Side-chain changes at a nanobody interface with a Caballeronia flavodoxin

A tryptophan in a helix near the C terminus is the most distinctive residue of this site on a Caballeronia flavodoxin. Glutamates flank it, and a short second helix and several loops lie nearby. The binder is a 119-residue nanobody, numbered sequentially rather than by an antibody scheme. All structures and effects on binding are computed, and none is measured.

Target sequence: MSRVLIVYFSRTGATRRVAAALATTLHADVEEIIDRSDRSGTLGILRCVLDSVMRRSASVEPMRHDLSAYQMVVIGSPVWAGRVSAPVRAWLATHRRRLPRVALFCTLAGRSSESALKELCELAAKQPVARCAISQRNAPQGEESRALNLFAQRIERTLAHIEEIEWAA

Starting nanobody: QVQLQESGGGLVQSGGSLRLSCAASRNISRFYAMGWYRQAPGNQRELVASIFFSGSTTYVDSVKGRFTISRDIAENTVYLQMNSLNPEDTAVYYCKGAEYYGGRNQTYWGKGTQVTVSS

In the starting model, the binder's Y32, A33, S50, F52, K96 and A98 surround the target's W167. S50 hydrogen-bonds to that residue, and K96 to its backbone. The binder's F53 rests against target R3, while CDR3 reaches target S68, Y70, Q71 and E166. Every change below is in the binder, and each trial is compared with the running best, initially this design.

Trial 1 makes Y32→K in CDR1 and G103→M in CDR3, and is predicted to be very harmful. Y32 lies against the target's E163 and W167, whereas G103 only grazes S68. Lysine might complement the glutamate, but it gives up a flat ring beside the tryptophan. The variant has no reliable placement on the target, so this explanation is tentative.

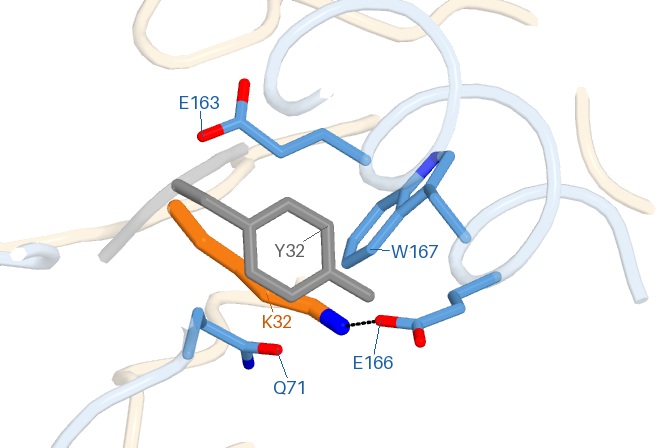
Y32→K near target Q71, E163, E166 and W167, with the old side chain gray, the new one orange and target residues blue. The close-ups each come from a single predicted structure, whose polar contacts are dashed; the discussion ignores those that don't recur across predictions.

Trial 2 combines Y101→F, G102→S and G103→I, with a strongly harmful predicted effect. This stretch of CDR3 runs past target S68, to which G102 makes a main-chain hydrogen bond. Replacing both glycines may restrict the loop, particularly with a β-branched isoleucine, but no dependable pose emerges to show this.

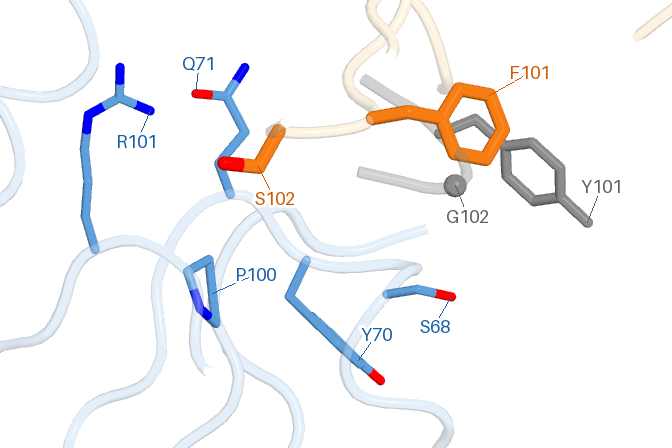
G102→S and Y101→F laid onto the earlier pose, with target S68, Y70, Q71, P100 and R101.

In trial 3, R30→F, K96→I and G97→M are together predicted to be very harmful, and the complex cannot be modelled with confidence. The binder's R30 and G97 only brush target M1 and W167, respectively. K96 has more to lose, since isoleucine cannot reproduce its hydrogen bond to the W167 backbone, though the three effects cannot be separated.

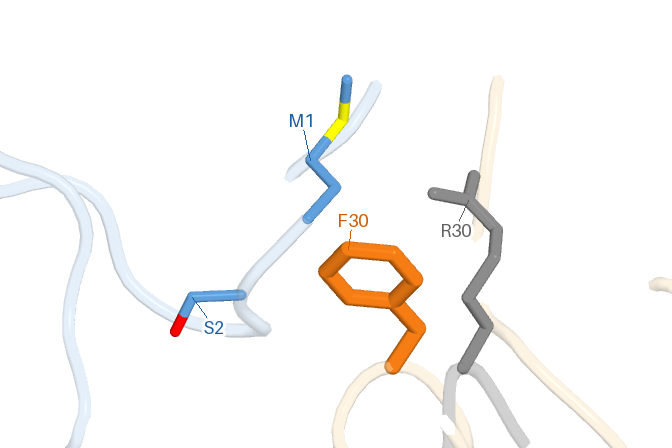
R30→F beside target M1 and S2.

Trial 4 introduces G102→R and G103→F, which are predicted to be helpful and give a new running best. R102 keeps the main-chain bond to target S68, and F103 adds another. Where glycine hardly reached the surface, the phenylalanine now lies against target L67, S68, R98, L99 and P100. Leucine, proline and the aliphatic stem of arginine suit an aromatic ring, so covering this patch probably contributes, although the two changes are tested together.

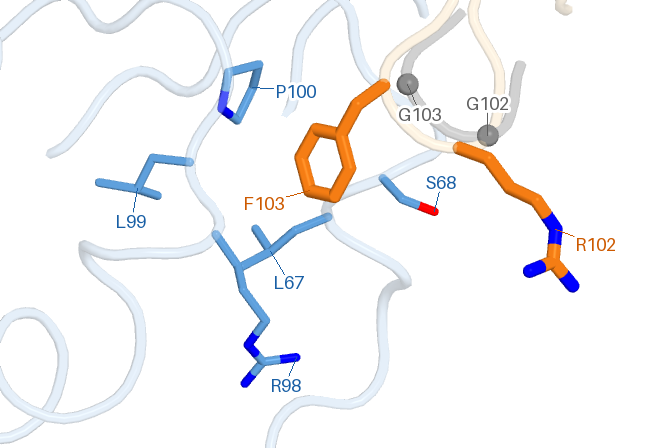
G103→F and G102→R with target L67, S68, R98, L99 and P100.

For trial 5, with R30→I, F52→T and G97→K, the prediction is very harmful. In the running best, R30 hydrogen-bonds to the backbone of target S2, and F52 in CDR2 covers E163, E164 and W167. Isoleucine cannot make that bond, threonine offers much less surface than a ring, and lysine adds bulk near W167. Any of these could explain why the variant finds no convincing pose.

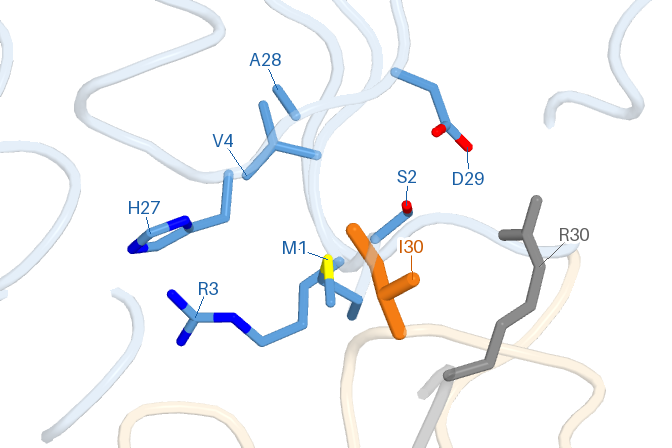
R30→I laid onto the earlier pose, with target M1, S2, R3, V4, H27, A28 and D29.

Trial 6 pairs R30→D with F53→S and is predicted to be harmful. The short aspartate loses the bond to target S2 and merely skims M1. Serine hardly reaches target R3, against which the phenylalanine rested, and the binder's F103 also loses target L99. Aromatic rings pair well with arginine, so both changes plausibly loosen the hold near the target's N terminus.

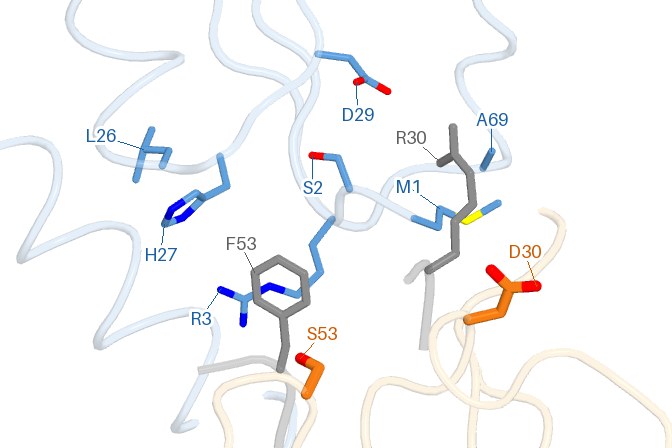
R30→D and F53→S with target M1, S2, R3, L26, H27, D29 and A69.

The changes in trial 7, T57→I and Y100→W, are predicted to be helpful, and both enter the running best. Position 57 in CDR2 has no persistent target contact with either side chain. W100 keeps the tyrosine's contacts with target Y70 and Q71 and adds a hydrogen bond to the Y70 backbone, for which the indole NH is a suitable donor. Elsewhere, the binder's N105 gains a bond to E166, and Y32 leaves W167. The contacts suggest the tryptophan as the likelier contributor.

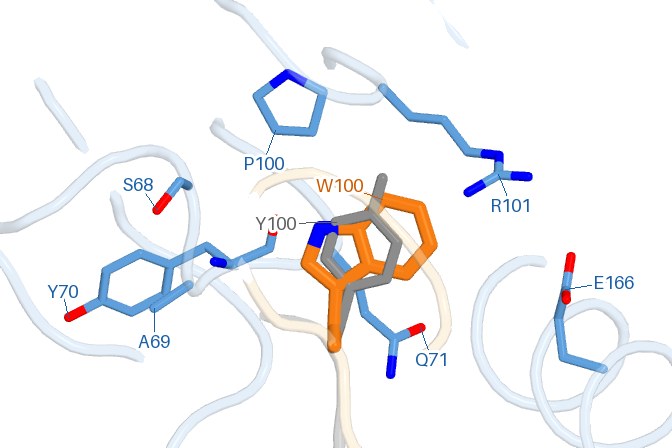
Y100→W with target S68, A69, Y70, Q71, P100, R101 and E166.

Trial 8 makes S29→T, F53→L and Y101→K, a set predicted to be very harmful. Beforehand, F53 meets target R3, while S29 and Y101 lightly touch M1 and S68. None of the replacements holds a lasting contact. The binder also loses hydrogen bonds from R30 to the A69 backbone and from N105 to E166, along with the contact between F103 and target L99. Losing two rings may unsettle the wider interface.

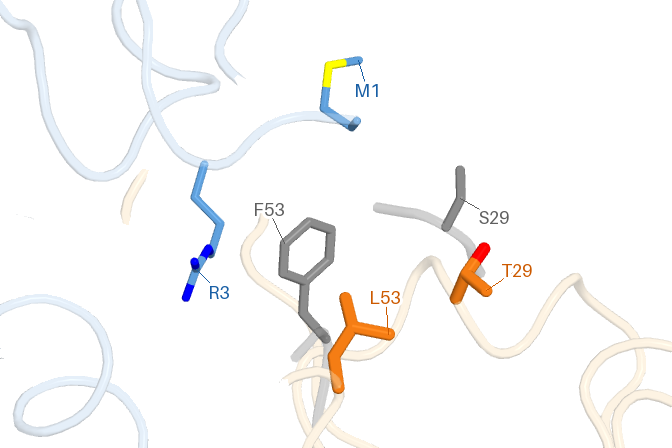
F53→L and S29→T near target M1 and R3.

A large harmful effect is predicted for trial 9, S29→V with G35→F, which yields no trustworthy pose. The binder's S29 is peripheral, near target M1, but G35 sits at the edge of W167. A phenylalanine there may crowd the tryptophan or the binder residues around it.

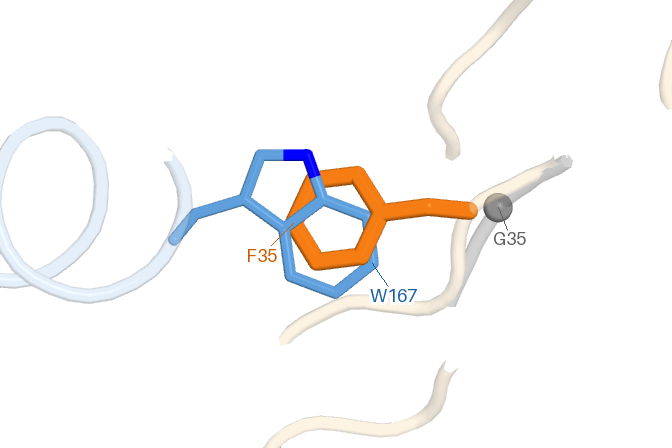
G35→F laid onto the earlier pose, beside target W167.

Trial 10 applies W100→Y and F103→A and is predicted to be harmful. Tyrosine gives up target Y70, instead meeting Q71, E163 and E166 and hydrogen-bonding to the last. Alanine keeps the main-chain bond to S68 and adds one to Q71, but leaves the patch from target L67 to P100 uncovered. The binder's R30 also loses M1 and A69. The new polar contacts apparently do not make up for these losses.

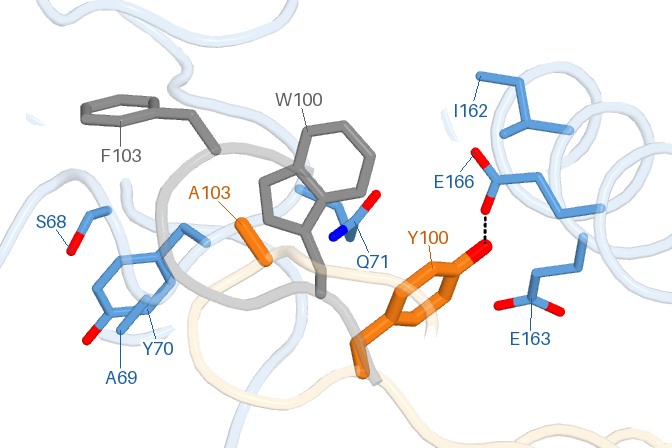
W100→Y and F103→A with target S68, A69, Y70, Q71, I162, E163 and E166.

In trial 11, F53→Y, W100→Y and F103→G are likewise predicted to be harmful. Y53 slips from target R3 to a faint contact with M1, and Y100 trades Y70 for E166. G103 retains only its main-chain bond to S68. The binder's Y32 regains W167, but R102 and R30 lose their bonds to S68 and A69. As in trial 10, the result is consistent with a need for large rings at positions 100 and 103, without isolating either.

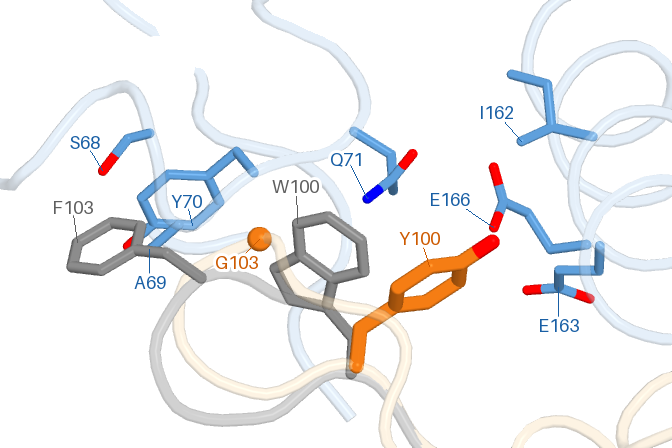
W100→Y and F103→G, with the old binder laid onto the new pose, near target S68, A69, Y70, Q71, I162, E163 and E166.

Trial 12 brings T58→I, E99→L and T107→I, which are predicted to be helpful and are carried into the running best. None of these binder positions has a stable target contact beforehand, and afterwards only I107 grazes E166. Nearby, the binder's Y101 settles against A69 and R102 gains a second backbone bond to S68, while R30 loses its bond to A69. Direct contacts do not explain the gain, which may reflect a shift in how CDR3 sits.

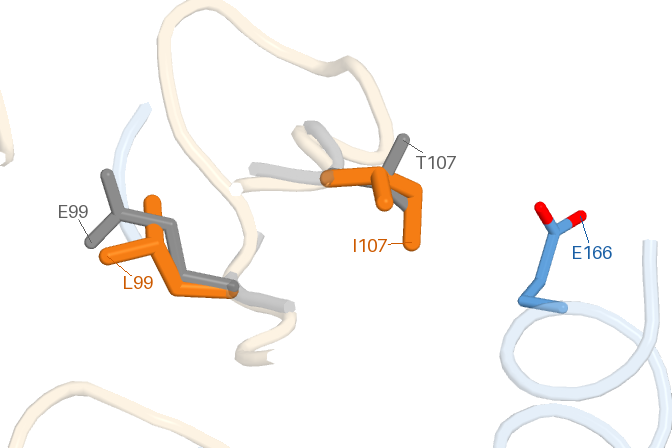
T107→I and E99→L with target E166.

With G35→T and R102→L, trial 13 is predicted to be very harmful, and the binder's position becomes uncertain. Threonine again puts a side chain at the edge of target W167. Leucine could in principle keep the bonds of R102 to S68, which use the main chain, but it removes a long, charged side chain. Either change could be responsible.

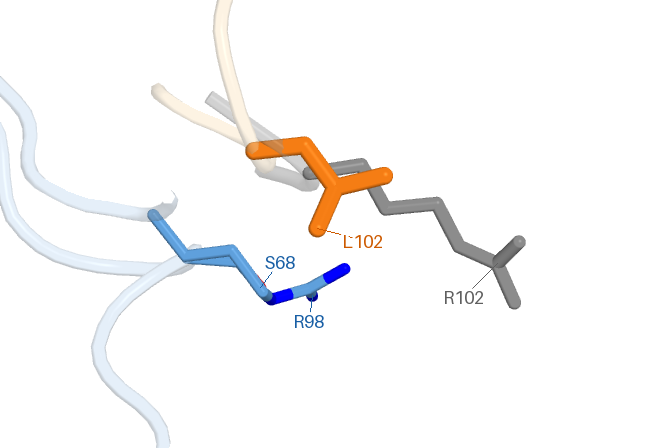
R102→L laid onto the earlier pose, with target S68 and R98.

Trial 14, R102→Y with N105→H, also has a strongly harmful predicted effect and no credible pose. Both positions anchor CDR3: R102 bonds to target S68, and N105 rests against E166 and bonds to its side chain and backbone. A histidine ring may not reproduce the geometry of the small asparagine amide.

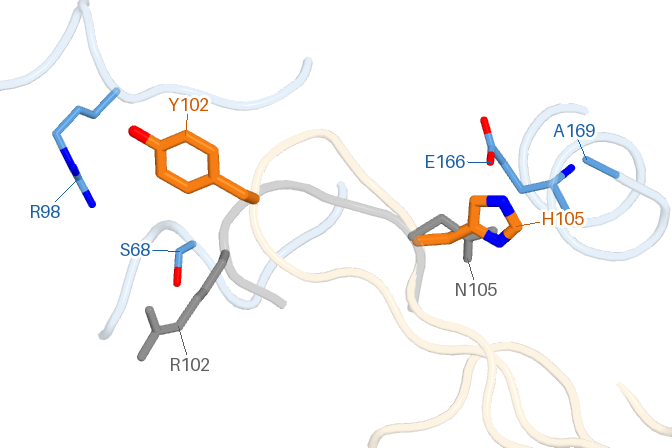
R102→Y and N105→H laid onto the earlier pose, with target S68, R98, E166 and A169.

Trial 15 combines Y32→F, G97→S and Y101→N and is predicted to be very harmful. F32 still meets target E163, and S97 still just reaches W167. N101, however, loses the tyrosine's contact with A69 and only brushes Y70. The binder's R102 gives up both bonds to S68 and moves toward target R98 and P100, while F103 loses L67. The disturbance suggests that the Y101 ring helps seat the loop, though the other changes may contribute.

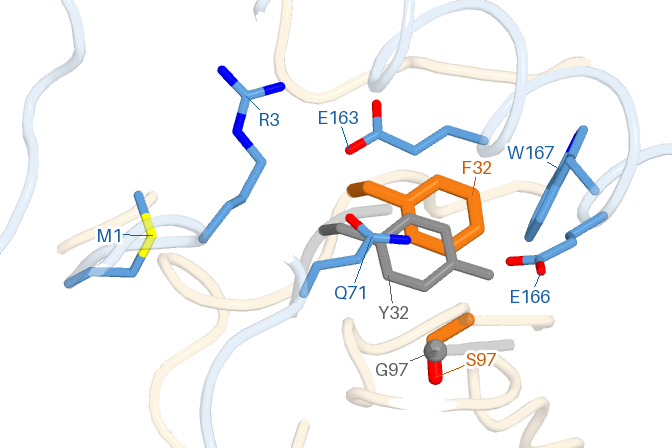
Y32→F and G97→S with target M1, R3, Q71, E163, E166 and W167.

For F53→Y and R102→Y in trial 16, the predicted effect is again very harmful. Y53 keeps the contact with target R3. Y102 lies against S68 and R98 but makes neither of the arginine's backbone bonds, and F103 loses L67 and its own bond to S68. New contacts from the binder's Y32 to W167 and Y101 to S68 do not compensate. The displaced main chain points to position 102 as the likelier cause.

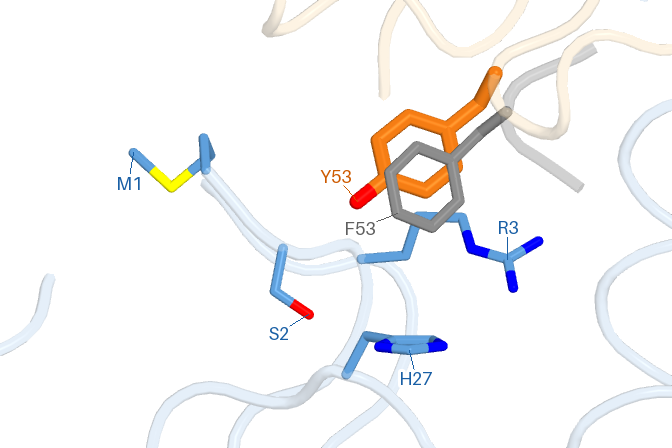
F53→Y with target M1, S2, R3 and H27.

Trial 17 makes R102→I and N105→S, which are predicted to be harmful. I102 keeps one of the two bonds to target S68. S105 still touches E166 but forms neither of the asparagine's hydrogen bonds, perhaps because it is too short. The binder's F103 also loses target L99.

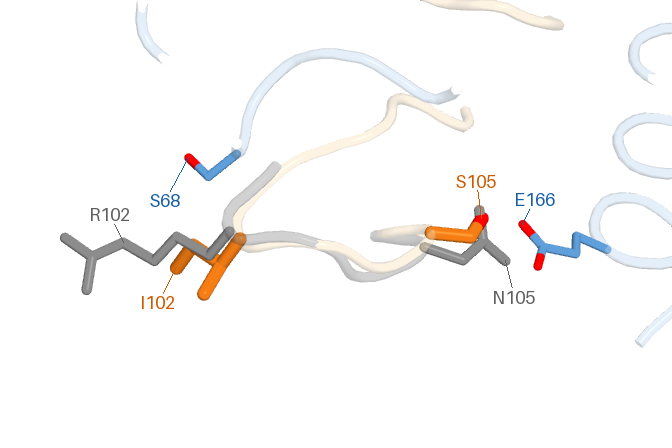
N105→S and R102→I with target S68 and E166.

The best design overall is that of trial 12, carrying T57→I, T58→I, E99→L, Y100→W, G102→R, G103→F and T107→I. It is predicted to bind far better than the starting design, with moderate confidence in the modelled interface.

Final nanobody: QVQLQESGGGLVQSGGSLRLSCAASRNISRFYAMGWYRQAPGNQRELVASIFFSGSIIYVDSVKGRFTISRDIAENTVYLQMNSLNPEDTAVYYCKGALWYRFRNQIYWGKGTQVTVSS

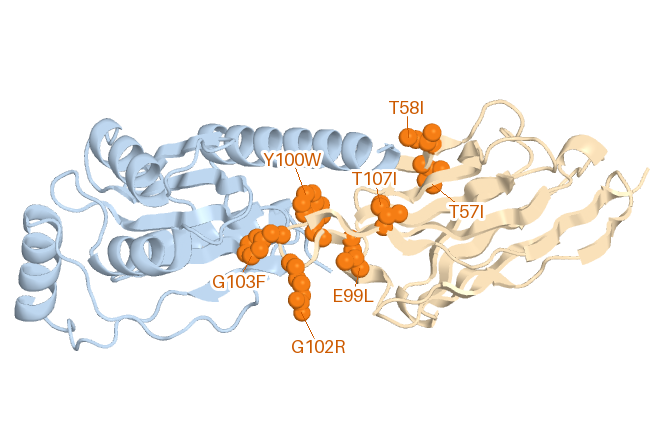
The final complex, with the target pale blue, the binder pale orange and side chains that differ from the start as orange spheres.

Although no change is tested alone, the predictions favor a binder that encloses target W167 with an aromatic ring at position 52, small residues at 33 and 98, and hydrogen-bonding side chains from S50 and K96. They favor rings at 32 against E163 and at 53 against R3, with arginine at 30 near the target's N terminus. In CDR3, they favor tryptophan at 100 beside Q71, tyrosine at 101 against A69, arginine at 102, and asparagine at 105 to bond with E166. Phenylalanine at 103 covers the patch formed by target L67, R98, L99 and P100, while the main chain at 102 and 103 bonds to S68. The predictions disfavor variants that add side chains to the binder's G35 or G97, shrink its contacting rings, or pull CDR3 away from its hydrogen bonds to S68 and E166.